A tryptophan on one of the target's helices marked the middle of this site, with small hydrophobic residues beside it and several acidic side chains around the edges. The target was a bacterial tetratricopeptide repeat protein, and the binder was a nanobody.

Target sequence: MEMNEQLHQKIVKLCEEGDQFAELQQMSEAIAFYQRALELVPEPKEKWSAATWIYGTLGDTYFLIKNYEDAIRSLEYALKCPDGNENPFLLLRLGESFYELGEFEKAKAYLYKAYQIEDYKIFFQEDDKYFKLIIELI

Starting nanobody: QVQLVEYGGGSVQAGGYLRLSCVASGSTFRIFEMGWYRQAPGKERELVASIDNFEYTIYADSVKGRFTISRDNAKNTVYLQMNSLKPEDTAVYYCAARLSLITTELYWGQGTQVTVSS

Structure prediction before any mutation:
């Protein structure tokens, strides 16, 4: 499904502003712009690929500032959106967020799913503790 | 780093078709936009088609109605279906990816030759 050009441009501009603030490590401002972009995505949001990207980006941003509860919420919504449920990066970040909250069985499940899709390479730039949690399942 | 590998180039007669694919690997979630550029001998590299993570597409006027870009985000792959090929479509076709909304920097594949003979 394709969004009309004017709406697409508005959403992309807000996401661009969010990325600019994130680049400057101003994560609260970045999140606010991503949330404004999300508000423009038509209902039901989960039919739009834009929602997958925005929820995923919000989840990643929340993870980076160690707000693991909001990271999980955002990432779970992203998984319901187009192509989200088999996106290995979204599964990785969701598993990592559960790990940080001590939810190790859930963490193991999602981290293993990410591994099944992209193997060890998706963990190359991650803390070793996340891969170590799933090594027994390999 | 992002690596891009093109497949599907070759030689066809005018009126024929080809399907190109480009597989991205590495740190791919941040890829916002993927596309195809082409460069004919003696000409500048030009955009042929692009698709972003919102599934918004852009086509060069010269290929509208004949070429279709699509993607499979689960496989980090973008496709270019090229129909009704013309001799002027002859070029090296390059896959490109843009990793950020705030940069114009593109990562490039090695390119694949498409030759359309009369």
């Amino acid at each position: 499904m394709e969004m009309n050009e004017q709406l697409h441009q508005k959403i992309v501009k807000l996401c661009e502003e969010g990325d600019q603030f994130a680049e400057l490590q101003q994560m609260s401002e970045a999140i606010a712009f991503y949330q404004r972009a999300l508000e423009l995505v038509p209902e039901p949001k989960e039919k739009w690929s834009a929602a997958t990207w925005i929820y995923g980006t919000l989840g990643d941003t929340y993870f980076l500032i160690k707000n693991y509860e909001d990271a999980i919420r955002s990432l779970e919504y992203a998984l319901k959106c187009p192509d989200g449920n088999e996106n290995p990066f979204l599964l990785l970040r969701l598993g990592e967020s559960f790990y940080e909250l001590g939810e190790f069985e859930k963490a193991k499940a999602y981290l293993y799913k990410a591994y099944q899709i992209e193997d060890y390479k998706i963990f190359f730039q991650e803390d070793d503790k996340y891969f170590k949690l799933i090594i027994e399942l390999i | 780093q992002v690596q891009l590998v093109e497949y599907g180039g070759g030689s066809v007669q005018a009126g024929g078709y080809l399907r190109l694919s480009c597989v991205a690997s590495g740190s791919t979630f941040r890829i916002f936009e993927m596309g195809w550029y082409r460069q004919a001998p003696g000409k500048e590299r030009e955009l042929v088609a692009s698709i972003d993570n919102f599934e918004y597409t852009i086509y060069a006027d010269s290929v509208k109605g004949r070429f279709t870009i699509s993607r499979d985000n689960a496989k980090n792959t973008v496709y270019l279906q090229m129909n009704s090929l013309k001799p002027e479509d002859t070029a090296v076709y390059y896959c490109a990816a843009r990793l950020s909304l705030i940069t114009t920097e593109l990562y490039w594949g090695q390119g694949t030759q498409v030759t359309v003979s009369s």

All structures here were computed, and every outcome is a prediction model's judgment of the interface, with nothing measured. Residues are numbered sequentially along each chain, without an antibody scheme. Swaps are always in the binder, and each round was made on the best design so far, called the working design.

Round 1 combined Glu55Thr+Ile102Lys. In CDR2, Glu55 had hydrogen-bonded to target Ser49 while sitting near the like-charged Asp83. In CDR3, Ile102 had rested against the target's Glu16, Asp19, Gln20 and Glu23. The pair was predicted to be very damaging. No reliable binding arrangement emerged, so a lysine aimed at an acidic patch was evidently not enough, though either swap could have been responsible.

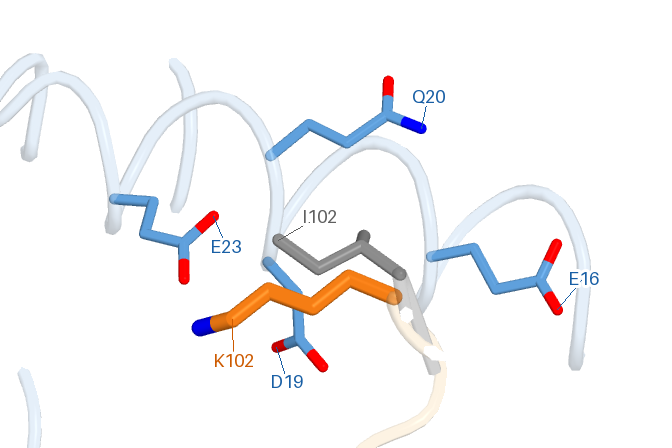
Ile102Lys beside target Glu16, Asp19, Gln20 and Glu23, with the old side chain gray, the new one orange and target residues blue. In every panel, a dashed line is a polar contact in that particular model; the text counts only contacts that most of the models share.

Round 2 tried Phe29Pro+Phe54Asn. Phe29, in CDR1, had touched target Gly56, Phe89 and Leu90, while Phe54, in CDR2, had nestled among His8, Ile11, Val12, Ala50 and Trp53. The calculation strongly disfavored this variant and could not place it with confidence. Removing both rings probably cost too much hydrophobic contact.

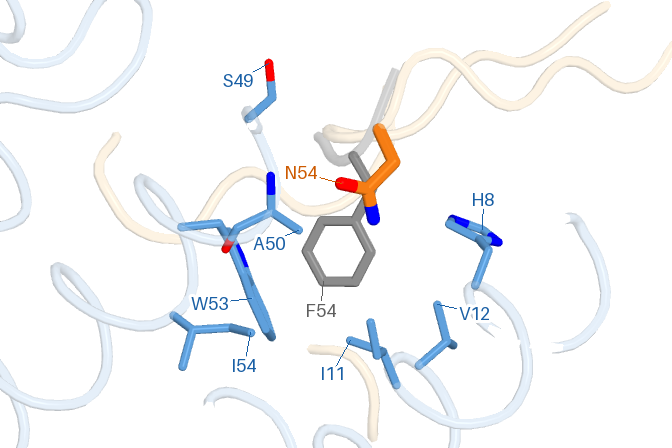
Phe54Asn among target His8, Ile11, Val12, Ala50 and Trp53.

Round 3 made a single swap in CDR3, Leu101Ile, where leucine had met target Cys15, Glu16 and Trp53. It ranked better and entered the working design. Isoleucine kept Cys15 and Glu16, left Trp53, and reached Val12 and Asp19. The binder's Phe32 also moved from target Trp53 to Val12, and its Phe54 picked up Cys15. Branching nearer the backbone may have fitted this helix face more snugly.

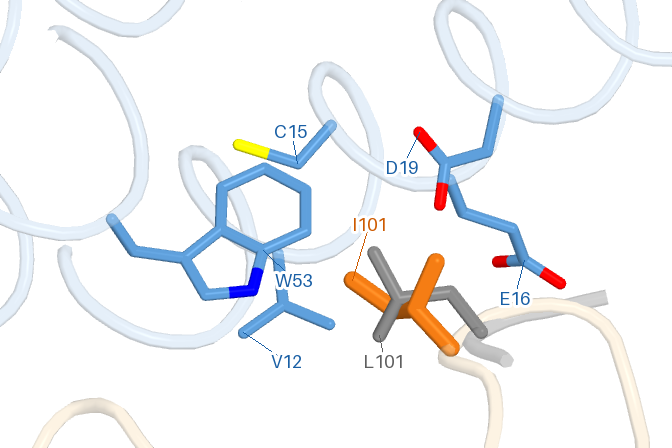
Leu101Ile with target Val12, Cys15, Glu16, Asp19 and Trp53.

In round 4 came Phe29Leu+Phe54Leu. Phe29 had been leaning on target Phe89, and Phe54 had filled the pocket between His8 and Trp53. This was expected to hurt badly, and the complex became uncertain. Leucine is also hydrophobic, which suggested that a ring's size or flatness mattered at one or both positions.

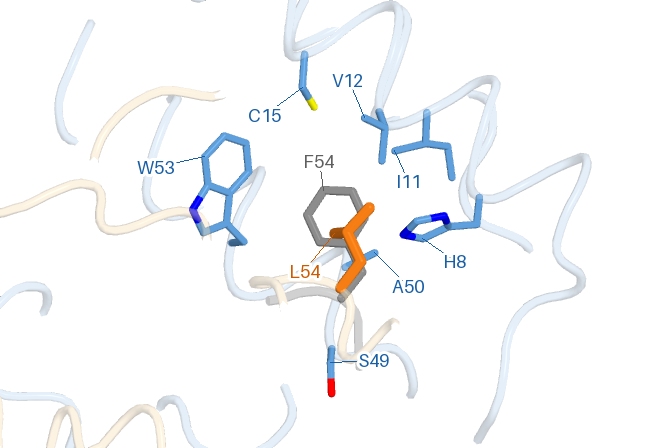
Phe54Leu with target His8, Ile11, Val12, Cys15, Ala50 and Trp53.

Round 5 paired Arg30Leu+Tyr56Thr. Arg30, in CDR1, had formed a salt bridge with target Asp19 and lain against Trp53. Tyr56, in CDR2, had covered the target's Glu2, Glu5 and His8. The result ranked far worse, with no dependable model of the interface. Both replacements were shorter and may have left gaps.

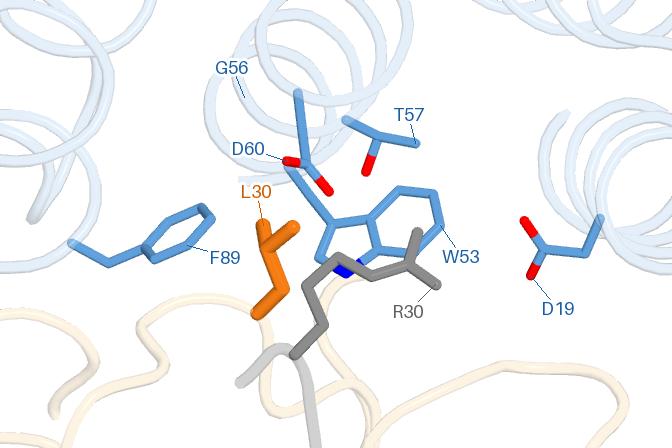
Arg30Leu near target Asp19, Trp53, Thr57 and Phe89.

Round 6 tested Asp52Pro+Ile101Leu. Asp52, in CDR2, had hydrogen-bonded to target His8, and Ile101 had touched Val12, Cys15, Glu16 and Asp19. The prediction was severe damage, and the nanobody found no convincing position. Since Leu101 merely restored the starting residue, proline was the likelier cause: it cannot make that side-chain bond and may have distorted the loop.

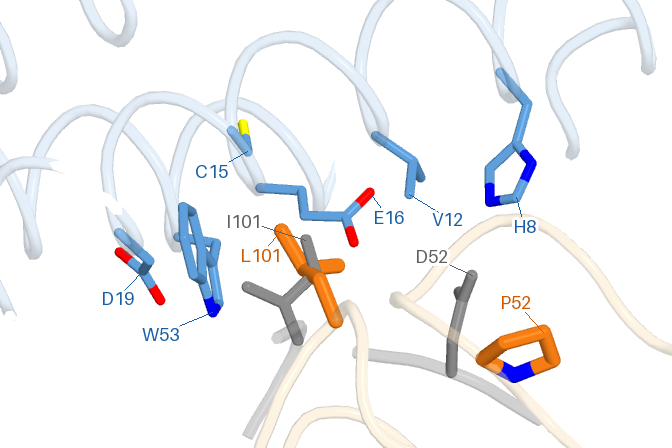
Asp52Pro+Ile101Leu laid onto the earlier design's pose, with target His8, Val12, Cys15, Glu16 and Trp53.

Round 7 brought Phe32Trp+Glu55Arg. Phe32, in CDR1, had touched target Val12, and Glu55 was still bonded to Ser49, close to Asp83. The combination was predicted to be advantageous, and both swaps were carried forward. Trp32 spanned target Val12 and Trp53, while Arg55 kept the Ser49 bond and formed a salt bridge with Asp83. A broader ring and a repulsion turned into an attraction were both plausible contributors.

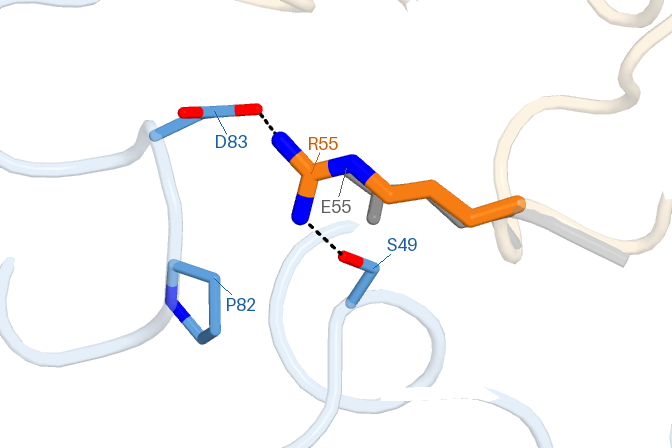
Glu55Arg beside target Ser49, Pro82 and Asp83.

Round 8 introduced Asn53Gly+Arg55His in CDR2. The binder's Asn53 had rested on the target's Trp53, and Arg55 had engaged Ser49 and Asp83. These swaps were heavily disfavored by the calculation. The nanobody shifted, glycine only grazed the target, and histidine touched Ser49 without the hydrogen bond or salt bridge. Framework Asn73 also lost a backbone hydrogen bond to target Asp83. Histidine, shorter and mostly neutral, was probably a poor substitute for arginine.

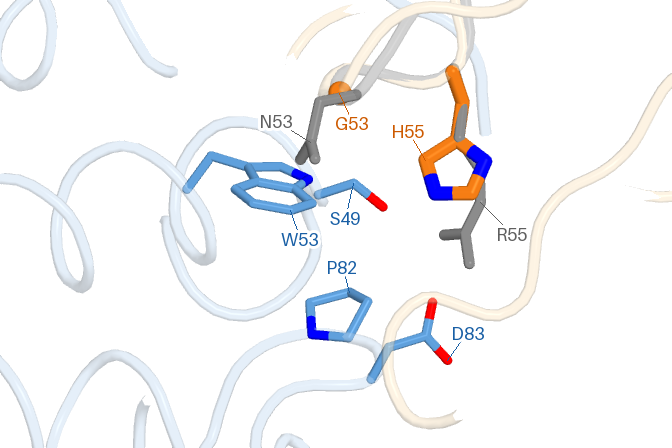
Asn53Gly+Arg55His with target Ser49, Trp53, Pro82 and Asp83.

Round 9 used Arg30Lys+Asn53Gly. Both old residues had touched target Trp53, and Arg30 had also bonded to Asp19 and Thr57. The pair was predicted to be tolerated, ranking about level, and the working design stayed as it was. Lys30 retained target Trp53 and Thr57 but lost the salt bridge, and Gly53 again made only glancing contact. That bridge therefore looked dispensable, and suspicion for round 8 fell more on the histidine.

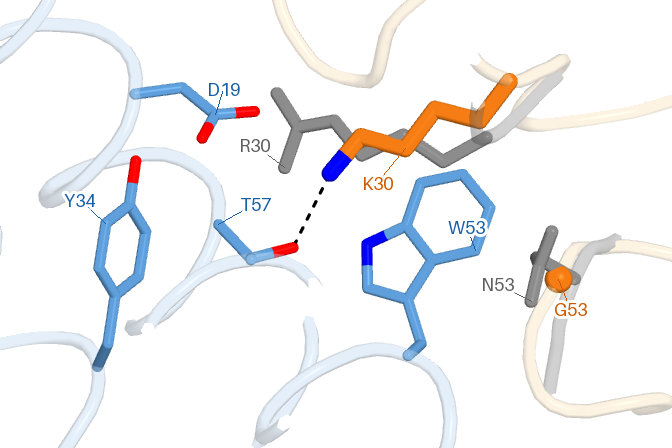
Arg30Lys+Asn53Gly with target Asp19, Tyr34, Trp53 and Thr57.

Round 10 examined Asn53Ile+Ile101Arg. Asn53 had lain against target Trp53, and Ile101 against Val12, Cys15 and Glu16. The variant ranked much worse. Ile53 still met the tryptophan, but Arg101 kept only Glu16. The binder's Trp32 lost target Trp53, and its Arg30 lost Asp19. Extra bulk at either swapped position may have pushed these neighbors out of place.

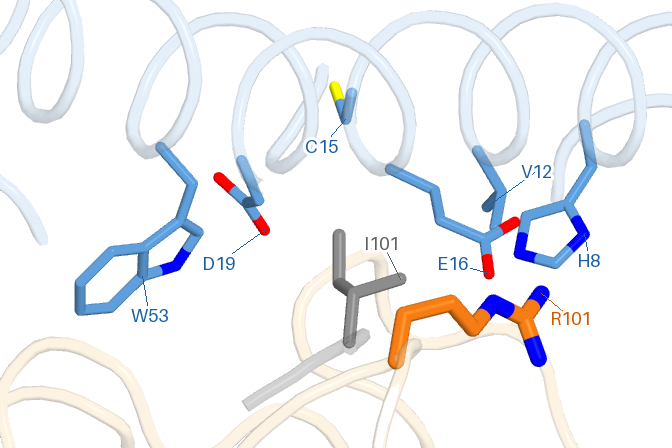
Ile101Arg near target Val12, Cys15, Glu16, Asp19 and Trp53.

For round 11 the swaps were Arg30Tyr+Tyr56Lys. Arg30 had contacted target Asp19, Trp53 and Thr57, while Tyr56 had lain over Glu2, Glu5 and His8. They were expected to hurt greatly, and no trustworthy complex was obtained. Despite the nearby glutamates, a positive charge may not have made up for the lost ring, although Tyr30 could also have fitted poorly.

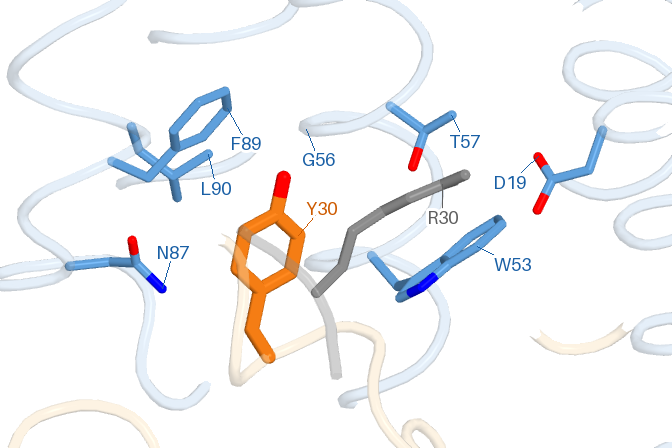
Arg30Tyr laid onto the earlier design's pose, near target Asp19, Trp53, Thr57 and Phe89.

Round 12 took Arg30Leu alone, at the same contact with target Asp19, Trp53 and Thr57. It was plainly disfavored by the calculation. Leucine stayed on Trp53 but made neither polar bond, and binder Asn73 lost its backbone bond to target Asp83. Set beside the lysine variant, this pointed to the value of a long side chain able to bond with Thr57. The milder loss also hinted that Tyr56Thr had contributed in round 5.

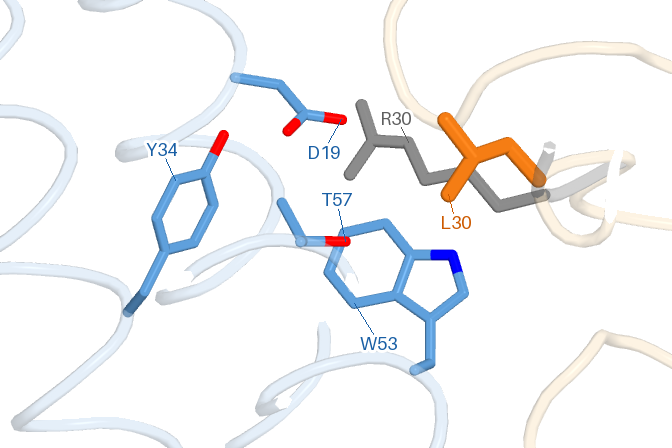
Arg30Leu with target Asp19, Tyr34, Trp53 and Thr57.

Round 13 joined Phe29Tyr+Asn53Ala, whose old residues had touched target Phe89 and Trp53, respectively. This was expected to help, and both swaps entered the working design. The new residues kept those partners. The binder's Arg30 gave up target Asp19, gaining a hydrogen bond to the Trp53 backbone and contact with Phe89, while binder Phe54 reached target Ile54. The smaller alanine may have let its neighbors settle closer, but neither swap was tested alone.

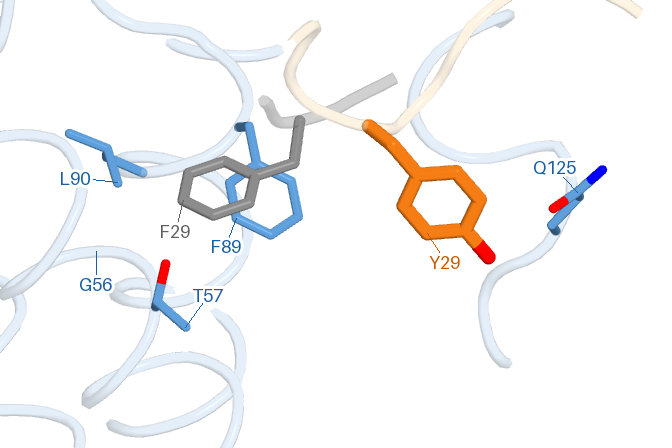
Phe29Tyr near target Gly56, Thr57, Phe89, Leu90 and Gln125.

Round 14 applied Phe54Lys+Arg55Asn. Phe54 had occupied the target's hydrophobic pocket, and Arg55 had bonded to Ser49 and Asp83. The swaps were predicted to be highly damaging, leaving the binding arrangement unresolved. Putting a charge into that pocket while removing the adjacent salt bridge was a likely explanation.

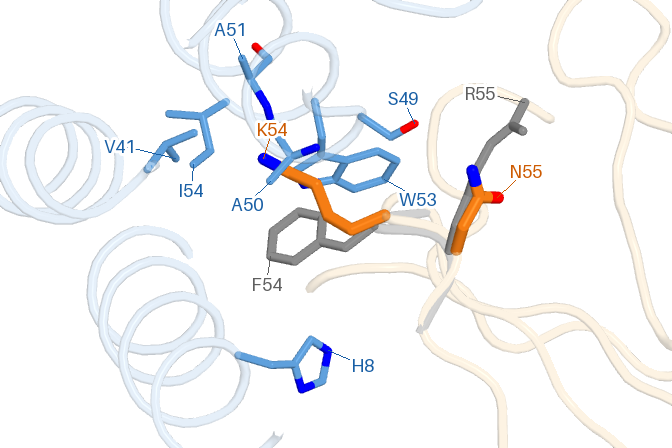
Phe54Lys+Arg55Asn laid onto the earlier design's pose, with target His8, Ser49, Ala50, Trp53 and Ile54.

Round 15 combined Arg30Ser+Ile101Pro. Arg30 had engaged target Trp53, Thr57 and Phe89, and Ile101 had touched Cys15 and Glu16. The variant ranked far below the working design. Serine barely reached Trp53, while proline met Glu16 and Trp53 but lost Cys15. The short serine probably left a gap, and proline may have constrained CDR3.

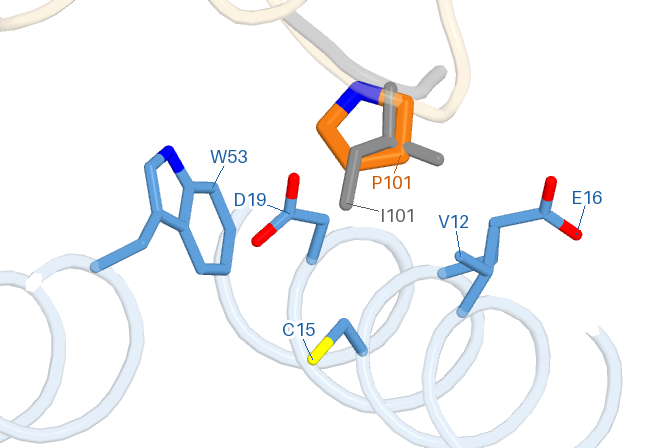
Ile101Pro with target Val12, Cys15, Glu16, Asp19 and Trp53.

The best design overall came from round 13 and carried Phe29Tyr+Phe32Trp+Asn53Ala+Glu55Arg+Leu101Ile. It ranked far better than the start, with a confidently predicted interface.

Final nanobody: QVQLVEYGGGSVQAGGYLRLSCVASGSTYRIWEMGWYRQAPGKERELVASIDAFRYTIYADSVKGRFTISRDNAKNTVYLQMNSLKPEDTAVYYCAARLSIITTELYWGQGTQVTVSS

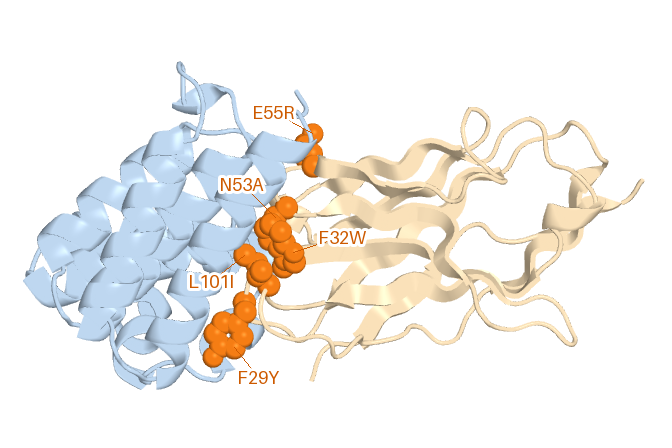
The final complex, with the target pale blue, the binder pale orange and side chains that differ from the start as orange spheres.

The predictions favored a binder that surrounded target Trp53: phenylalanine at binder position 54 in the neighboring pocket, tryptophan at 32 reaching across to Val12, a small residue at 53, and a long hydrogen-bond donor such as arginine at 30 for target Thr57. Around that center, they favored arginine at 55 for target Ser49 and Asp83, aspartate at 52 for His8, and aromatic rings at 29 for Phe89 and at 56 for Glu2, Glu5 and His8. Isoleucines at 101 and 102 suited the helix carrying target Glu16.

The calculations argued against replacing those rings with smaller or charged residues, shortening positions 30 or 55, or putting proline into the contact loops, though most of that evidence came from paired swaps. Nor was the target's acidity a general invitation to add positive charge. Variants adding it at 54, 56, 101 or 102 all ranked far worse, and only at 55, facing target Asp83, did a new positive charge belong to a favored design.